# Fitting a nanobody to an aromatic site with charged neighbors

The site on this archaeal DUF3795 domain-containing protein posed a mixed chemical problem. Its loops and helices presented aromatic rings and prolines, which favor burial, alongside acidic and basic side chains, which need water or a polar partner. A nanobody had to cover the former without stranding the latter.

Target sequence: MSNLFSPCGINCAACPWYKGEMEPQCAGCYAVEGKPFWGTCEAFSCAAEHGVEHCGLCSDFPCREFMTRYDPREGPENALMRAGLLAYRAKYGDEEALELLEKAESYEKPE

Starting nanobody: QVQLVESGGGVVQPGRSLRLSCAASGFTGRVVFMGWYRQAPGKQRELVARINIEDDETNYADSVKGRFTISRDNSKNTMYLQMNSLKPEDTAVYYCAAAEIYRGLPPPPHWGQGTQVTVSS

The two are predicted to dock like this:
């Protein structure tokens, strides 16, 4: 349904590759069947092998492989955020997960 | 820390040439693409040229095709943009960018600070 989610919880709406700010433009993981411009995505292949649309629907979720997949220069906060997003998506569906993600991206902390 | 440092910009007359350089360092993952983008005042940033680091395949914006050439040093430390037959429409800030993949994650974009190219009489 939504081109705005990846199986591993990356928000395509905020991704410069999906938005066309970078070249080559990414059409989304499901459109390219897990073969984005940079190669074959193991996370997509794993989800497909387990017969699930995304990692949050996998019985092993959250697995160690998922939780350790983060850029060490940035730290694990990305992995934690993606795991929370997929857990929410798995329970309440794409539309509710997208609404929460949009709220998070525009959120202004009160003083 | 990834660093991309552009140089070679300046003010030139139409019809003249410039060569931009991008010195790159600090990658920890696999670099897949490098490229040049430009942004003119009031316009969106646009791709000028990109090169696939693994097979040297190049792509160009239609507006620069035949006039601009992207290349890199075989040492892989420096990328160049040769800009021939410059036109006033080429006036923009030119940015070096790189796509680095870490463990299958799509990269955050790495951008240089930009170098100004001004083509005017």
């Amino acid at each position: 349904m939504s081109n705005l989610f990846s199986p591993c919880g990356i928000n395509c709406a905020a991704c410069p590759w999906y938005k066309g700010e970078m070249e080559p433009q990414c059409a989304g993981c499901y459109a390219v069947e897990g073969k984005p411009f940079w190669g074959t995505c193991e996370a997509f292949s794993c989800a497909a092998e387990h017969g699930v649309e995304h990692c949050g629907l996998c019985s092993d979720f959250p697995c160690r492989e998922f939780m350790t997949r983060y850029d060490p220069r940035e730290g694990p906060e990305n992995a934690l955020m993606r795991a929370g997003l997929l857990a929410y998506r798995a329970k309440y569906g794409d539309e509710e997960a997208l609404e929460l993600l949009e709220k998070a991206e525009s959120y202004e902390k009160p003083e | 820390q990834v660093q991309l440092v552009e140089s070679g910009g300046g003010v030139v007359q139409p019809g003249r040439s410039l060569r931009l350089s991008c010195a790159a360092s600090g990658f920890t993952g696999r670099v897949v693409f490098m490229g040049w983008y430009r942004q003119a005042p009031g316009k969106q940033r646009e791709l000028v040229a990109r090169i696939n680091i693994e097979d040297d395949e190049t792509n160009y914006a239609d507006s620069v095709k035949g006039r601009f050439t992207i290349s890199r040093d075989n040492s892989k430390n420096t990328m160049y943009l040769q800009m021939n037959s410059l036109k006033p429409e080429d006036t923009a800030v030119y940015y070096c960018a790189a796509a680095e993949i870490y463990r299958g994650l799509p990269p955050p974009p790495h951008w240089g600070q930009g170098t100004q190219v001004t083509v005017s009489s």

All structures and outcomes here were computed, and none was checked by experiment. Numbering is sequential along each chain and follows no antibody scheme.

Of the binder's three variable loops, CDR1 initially lay against target Pro24, Phe37 and Trp38, CDR2 met target Glu23 and Pro24, and CDR3 reached target residues including Trp17, Tyr70 and Arg73. Each mutant was built from and compared with the running best, at first the starting nanobody.

## Arginine 30 to lysine and glycine 104 to serine

Binder Arg30, in CDR1, hydrogen-bonded to the backbone of target Trp38, while Gly104, in CDR3, grazed target Trp38 and Arg69. Predicted binding was about the same, so neither mutation was kept. Lys30 lost the hydrogen bond and Ser104 settled against target Cys41, changes that may have offset each other.

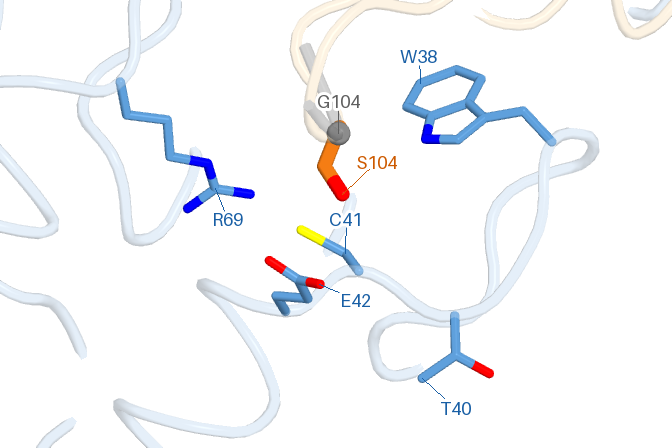
Glycine 104 to serine near target Trp38, Cys41 and Arg69, with the old residue gray, the new one orange and target residues blue. Throughout, dashed lines are the polar contacts of just the one model drawn; the text goes by what most predictions agree on, which may be fewer bonds.

## Glycine 104 to glutamate and proline 108 to leucine

In CDR3, Gly104 only brushed the target, and Pro108 had no consistent partner. The modelled interface improved, and this mutant became the running best. Glu104 formed a salt bridge with target Arg69, lay along target Cys41, Glu42 and Ala43, and hydrogen-bonded to the Glu42 backbone. These gains plausibly outweighed repulsion from Glu42 and the loss of backbone hydrogen bonds at binder Arg103. Leu108 merely grazed target Arg73, although its contribution could not be separated.

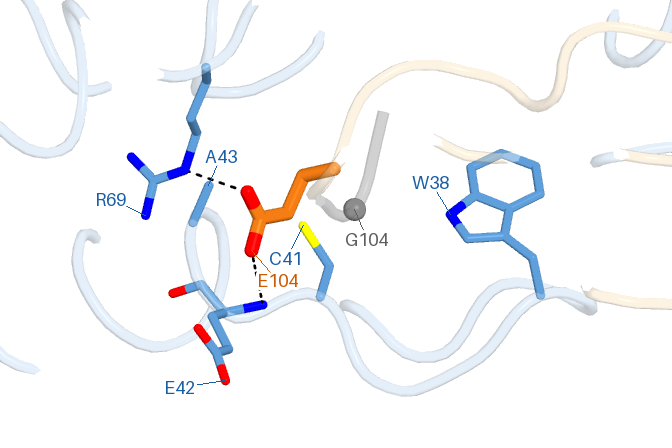
Glycine 104 to glutamate beside target Cys41, Glu42, Ala43 and Arg69.

## Leucine 108 to glutamine

The newly installed Leu108 made only glancing contact with target Arg73. Replacing it left predicted affinity essentially unchanged, and leucine stayed. Gln108 skimmed target Asp71 and Arg73, suggesting a position exposed enough to accept either a hydrocarbon or an amide.

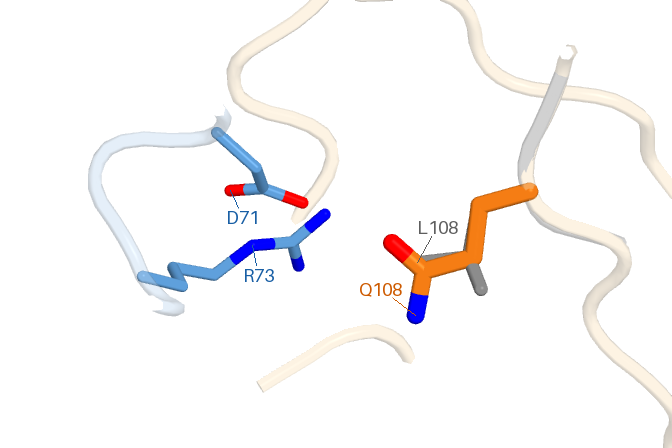
Leucine 108 to glutamine near target Asp71 and Arg73.

## Valine 32 to glutamate and proline 107 to isoleucine

Val32 in CDR1 rested on target Trp38. Pro107 in CDR3 nestled among target Trp17, Phe37 and Trp38, its backbone hydrogen-bonded to Trp17. The mutant came out behind in the prediction and was dropped. Glu32 still touched Trp38, but Ile107 left the aromatic cluster for target Asp71. Losing the proline's fit was a likely cost, though a carboxylate against tryptophan could also have hurt.

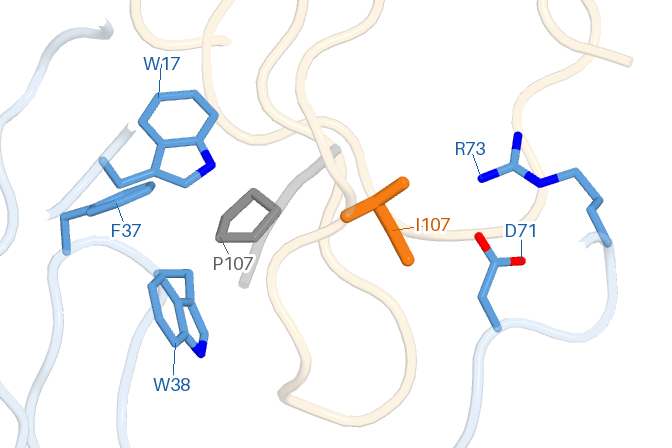
Proline 107 to isoleucine with target Trp17, Phe37, Trp38 and Asp71.

## Arginine 50 to isoleucine and arginine 103 to aspartate

Arg50 in CDR2 leaned on target Pro24. Arg103 in CDR3 formed a salt bridge with target Glu65, hydrogen-bonded to target Thr68 and lay against the like-charged target Arg69. Predicted binding was weaker, and the pair was discarded. Ile50 retained the Pro24 contact, while Asp103 kept only the packing against Arg69. The lost salt bridge and hydrogen bond offered a plausible explanation.

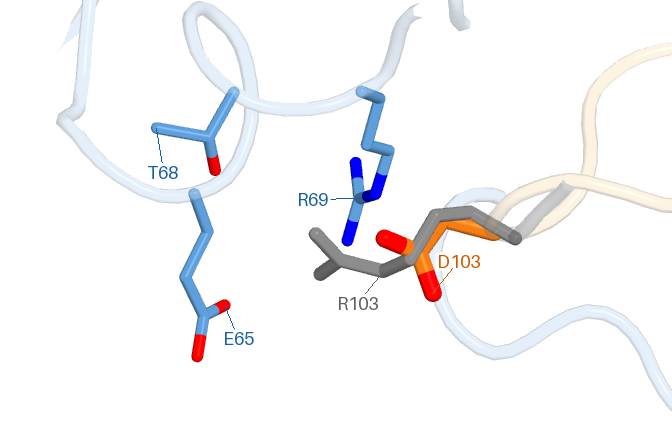
Arginine 103 to aspartate near target Glu65, Thr68 and Arg69.

## Arginine 103 to asparagine

Here binder Arg103, the partner of target Glu65, Thr68 and Arg69, changed alone. Predicted affinity decreased, so arginine remained. Asn103 still touched Arg69 and hydrogen-bonded to the target backbone at Thr68 and Tyr70. Those bonds apparently could not replace a long, positive side chain reaching Glu65, which aspartate had also lacked.

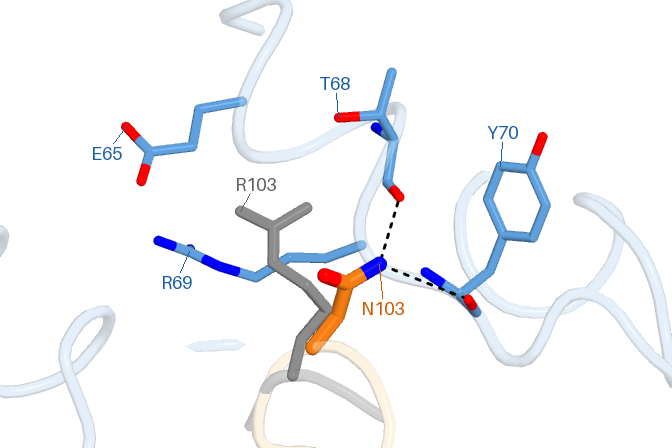
Arginine 103 to asparagine with target Glu65, Thr68, Arg69 and Tyr70.

## Arginine 50 to lysine and leucine 105 to lysine

Binder Arg50 contacted target Pro24, and Leu105 in CDR3 sat against target Ile10 and Tyr70. The combination was computed to be unfavorable and was not kept. The mutant could not be placed reliably on the target, so its contacts were unknown. Putting a charge among Leu105's nonpolar neighbors may have been costly.

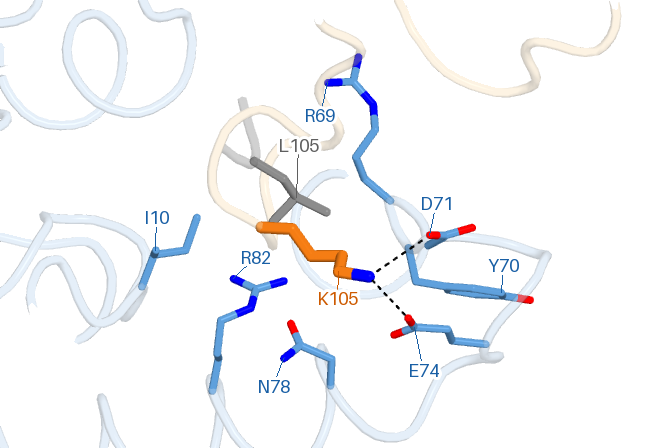
Leucine 105 to lysine with target Ile10, Arg69 and Tyr70.

## Glutamate 104 to arginine and proline 106 to leucine

Binder Glu104 paired with target Arg69, while Pro106, also in CDR3, fitted against target Ile10 and Cys15. This mutant came out far behind in the prediction and was rejected. No dependable binding geometry emerged. Charge reversal beside Arg69 could have caused repulsion, and removing the proline could have loosened the loop, but both remained conjecture.

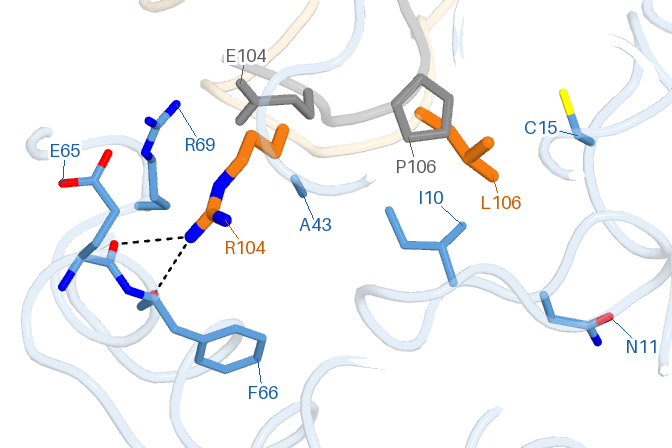
Glutamate 104 to arginine and proline 106 to leucine with target Ile10, Cys15 and Arg69.

## Glutamate 57 to aspartate

Glu57 in CDR2 had no lasting contact with the target. The prediction was about level, leaving the running best in place. Asp57 likewise found no partner, so shortening this acid probably changed little that the target encountered.

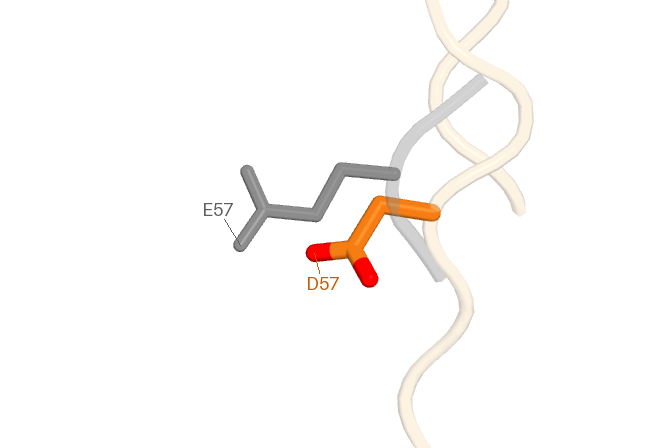
Glutamate 57 to aspartate, with no target residue close enough to draw.

## Arginine 30 to methionine and proline 109 to isoleucine

Binder Arg30 bonded to the backbone of target Trp38, and Pro109 in CDR3 touched target Trp17 and Met22. The modelled interface held roughly steady, and neither mutation was adopted. Met30 lost contact, whereas Ile109 kept both partners. The hydrogen bond therefore seemed dispensable, and another nonpolar residue seemed adequate at 109.

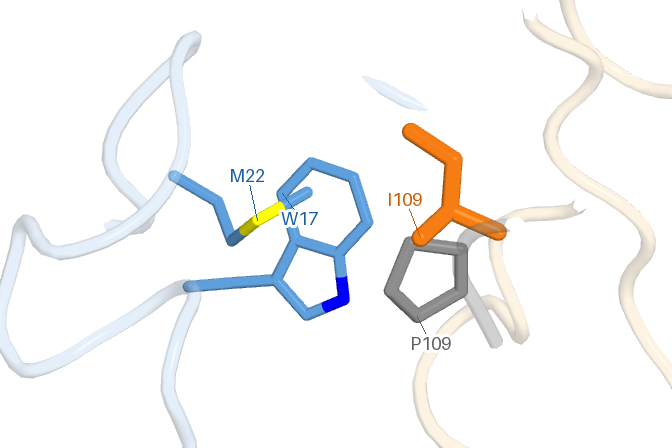
Proline 109 to isoleucine beside target Trp17 and Met22.

## Phenylalanine 33 to leucine

Phe33 in CDR1 spanned target Trp17, Pro24 and Phe37. With leucine there, predicted affinity increased, giving a new running best. Leu33 kept both aromatic partners but released Pro24, and binder Arg50 regained a salt bridge with target Glu23 seen in the starting design. The smaller side chain may have let neighboring residues settle better, despite some lost CDR3 contacts.

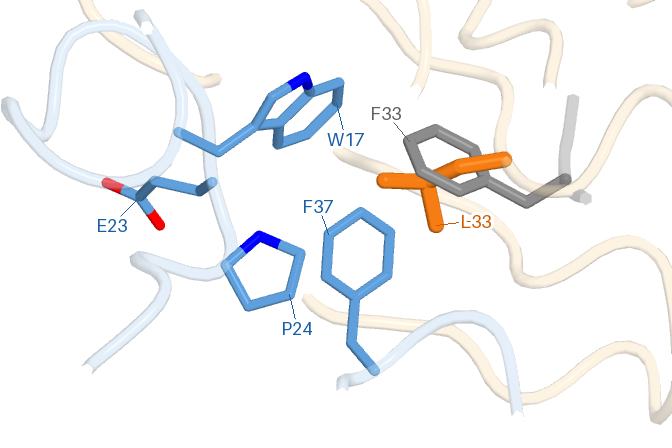
Phenylalanine 33 to leucine among target Trp17, Glu23, Pro24 and Phe37.

## Arginine 30 to leucine and proline 107 to leucine

Binder Arg30 now only skimmed target Trp38, while Pro107 still occupied the target's aromatic cluster. The modelled interface deteriorated, and the mutant was set aside. Leu30 had no stable partner. Leu107, like isoleucine before it, moved to target Asp71 and gave up the Trp17 hydrogen bond. The repetition suggested that proline's shape mattered, although position 107 was never changed alone.

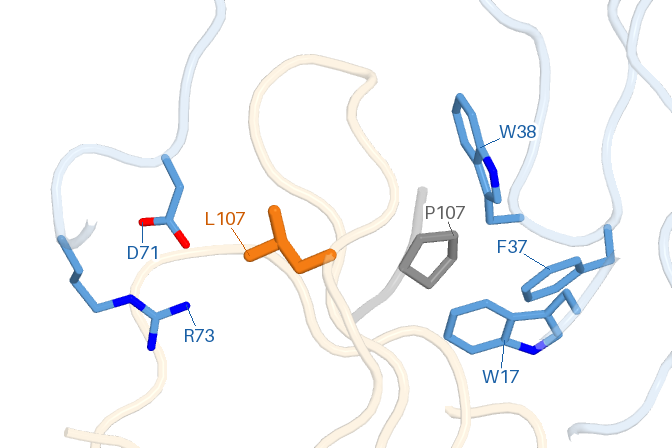
Proline 107 to leucine with target Trp17, Phe37, Trp38 and Asp71.

## Leucine 33 to phenylalanine and glutamate 104 to glycine

Both mutations restored starting residues. Binder Leu33 touched target Trp17 and Phe37, and Glu104 engaged target Trp38, Cys41, Glu42, Ala43 and Arg69. Predicted binding was much weaker, so the running best stood. Phe33 recovered target Pro24, but Gly104 made only faint contacts, and binder Arg50 lost its salt bridge. The drop exceeded the earlier gain from leucine alone, suggesting that Glu104 also contributed.

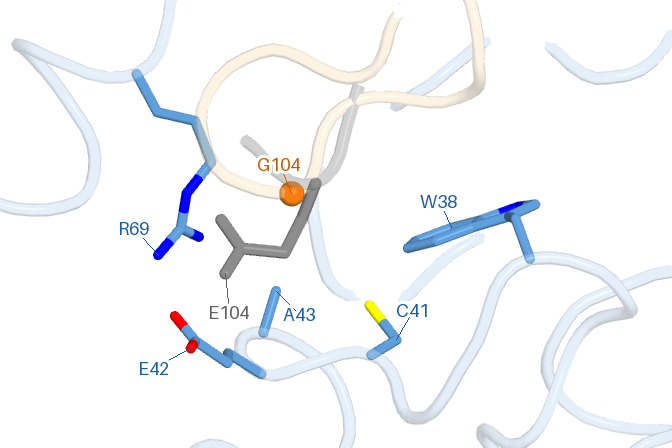
Glutamate 104 to glycine near target Trp38, Cys41, Glu42 and Arg69.

## Arginine 30 to serine and alanine 99 to phenylalanine

Binder Arg30 brushed target Trp38, and Ala99 in CDR3 lay against target Trp17. Predicted affinity decreased, and both mutations were dropped. Ser30 made no steady contact. Phe99 still touched Trp17, but binder Leu33 no longer did. Since position 30 had tolerated other changes, crowding by the new ring seemed the likelier cause.

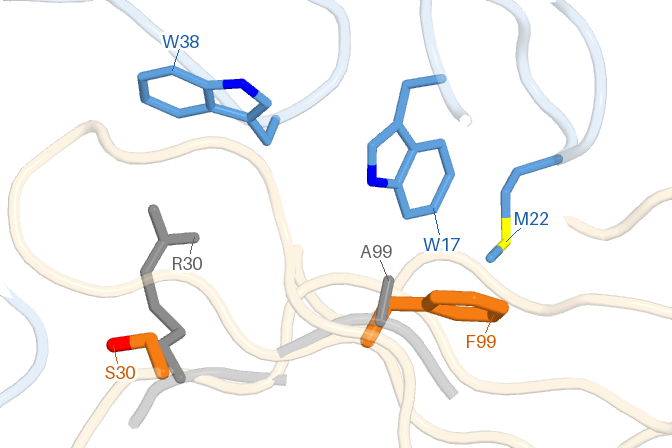
Alanine 99 to phenylalanine and arginine 30 to serine with target Trp17, Met22 and Trp38.

## Isoleucine 101 to methionine and leucine 105 to serine

Within CDR3, Ile101 rested on target Trp38 and Leu105 on target Tyr70 and Asp71. This pair was computed to be unfavorable and went no further. Met101 preserved its contact, but Ser105 left both partners and only grazed target Trp38 and Arg69. Together with the lysine mutant, this hinted that position 105 needed nonpolar bulk.

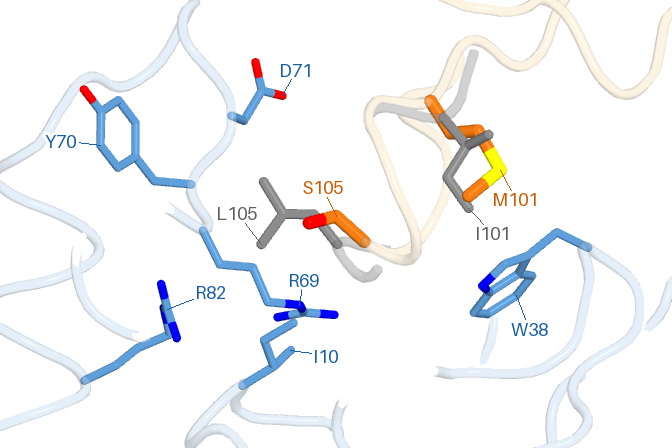
Leucine 105 to serine and isoleucine 101 to methionine with target Trp38, Arg69, Tyr70 and Asp71.

## Asparagine 52 to isoleucine and isoleucine 101 to threonine

Asn52 in CDR2 had no regular partner, while binder Ile101 contacted target Trp38. The mutant came out ahead in the prediction and became the running best. Ile52 packed against target Phe37, as did binder Val32, while Thr101 largely withdrew from Trp38. Binder Gly26 and Arg30 gained hydrogen bonds to target Arg73 and Trp38, respectively, though Glu104 lost its salt bridge. Better burial of Phe37 was a plausible benefit, but neither mutation was tested alone.

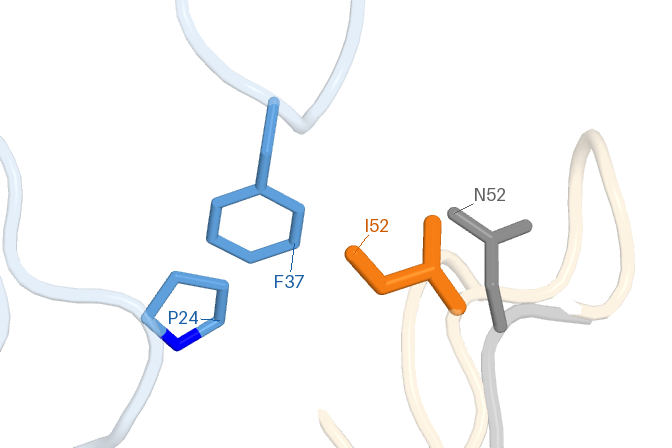
Asparagine 52 to isoleucine near target Pro24 and Phe37.

## Alanine 99 to glycine and tyrosine 102 to alanine

Binder Ala99 touched target Trp17, and Tyr102 in CDR3 covered target Tyr70 and Pro72. Trimming both made predicted binding weaker, so neither change was retained. Gly99 scarcely reached Trp17, and Ala102 kept only a trace of contact with Pro72. Lost packing at either position could have accounted for the result.

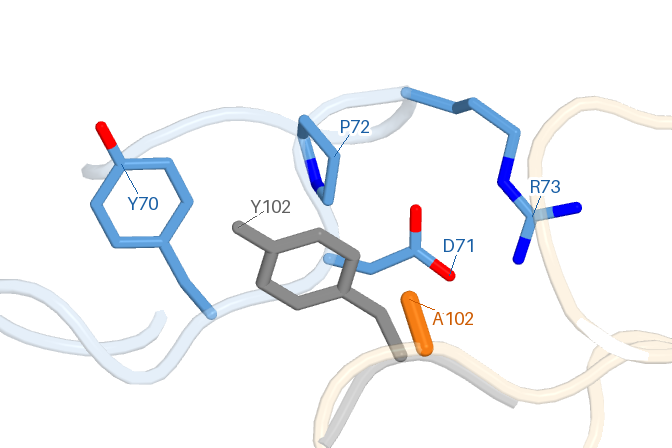
Tyrosine 102 to alanine beside target Tyr70, Asp71, Pro72 and Arg73.

## Glutamate 100 to methionine and leucine 108 to isoleucine

Glu100 in CDR3 formed a salt bridge with target Arg73, against which binder Leu108 now also packed. Predicted affinity hardly moved, and the running best was unchanged. Met100 only brushed Arg73, and Ile108 shifted to target Glu74. The contacts did not explain why losing the salt bridge cost so little.

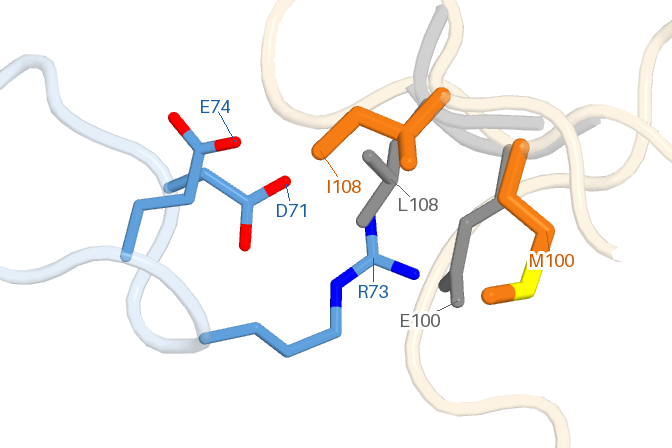
Leucine 108 to isoleucine and glutamate 100 to methionine near target Asp71, Arg73 and Glu74.

## The resulting design

The overall best carried phenylalanine 33 to leucine, asparagine 52 to isoleucine, isoleucine 101 to threonine, glycine 104 to glutamate and proline 108 to leucine. It came out far ahead of the start in the prediction, with a confidently modelled interface.

Final sequence: QVQLVESGGGVVQPGRSLRLSCAASGFTGRVVLMGWYRQAPGKQRELVARIIIEDDETNYADSVKGRFTISRDNSKNTMYLQMNSLKPEDTAVYYCAAAETYRELPPLPHWGQGTQVTVSS

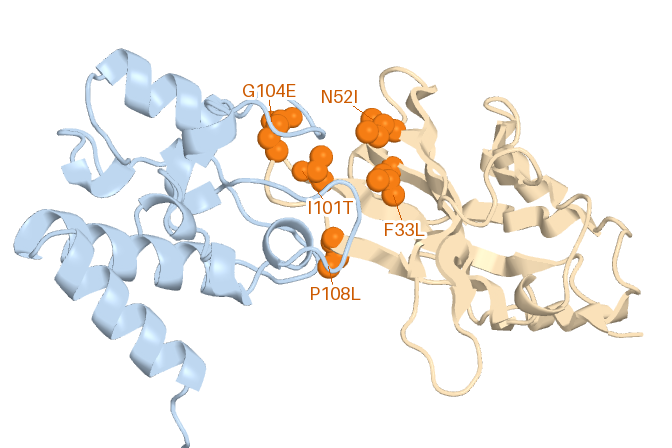
The final complex, with the target pale blue, the binder pale orange and side chains that differ from the start as orange spheres.

## What this target wanted from a binder

The predictions favored compact nonpolar side chains around target Trp17, Phe37 and Trp38, supplied by binder Val32, Leu33, Ile52, Ala99 and Pro107. Of these, only leucine's advantage over phenylalanine at 33 was isolated. Paired mutations also supported keeping binder Tyr102 and Leu105 against target Tyr70, and Pro106 against target Ile10 and Cys15.

Among charged residues, the predictions favored Arg103 reaching target Glu65, and glutamate at 104 along the target loop around Cys41. That glutamate's value may have included its packing, since the final design lacked its salt bridge. Binder Arg50 paired with target Glu23 but was never varied alone, and the framework contacts of Tyr37, Leu47 and Trp111 around target Met22 and Glu23 went untested.

Binder positions 30, 57, 100, 108 and 109 each accepted a substitution with little computed effect. The predictions disfavored designs with a short neutral or acidic residue at 103, glycine or arginine at 104, a polar residue at 105, a large ring at 99, trimmed side chains at both 99 and 102, or a branched chain in place of Pro106 or Pro107.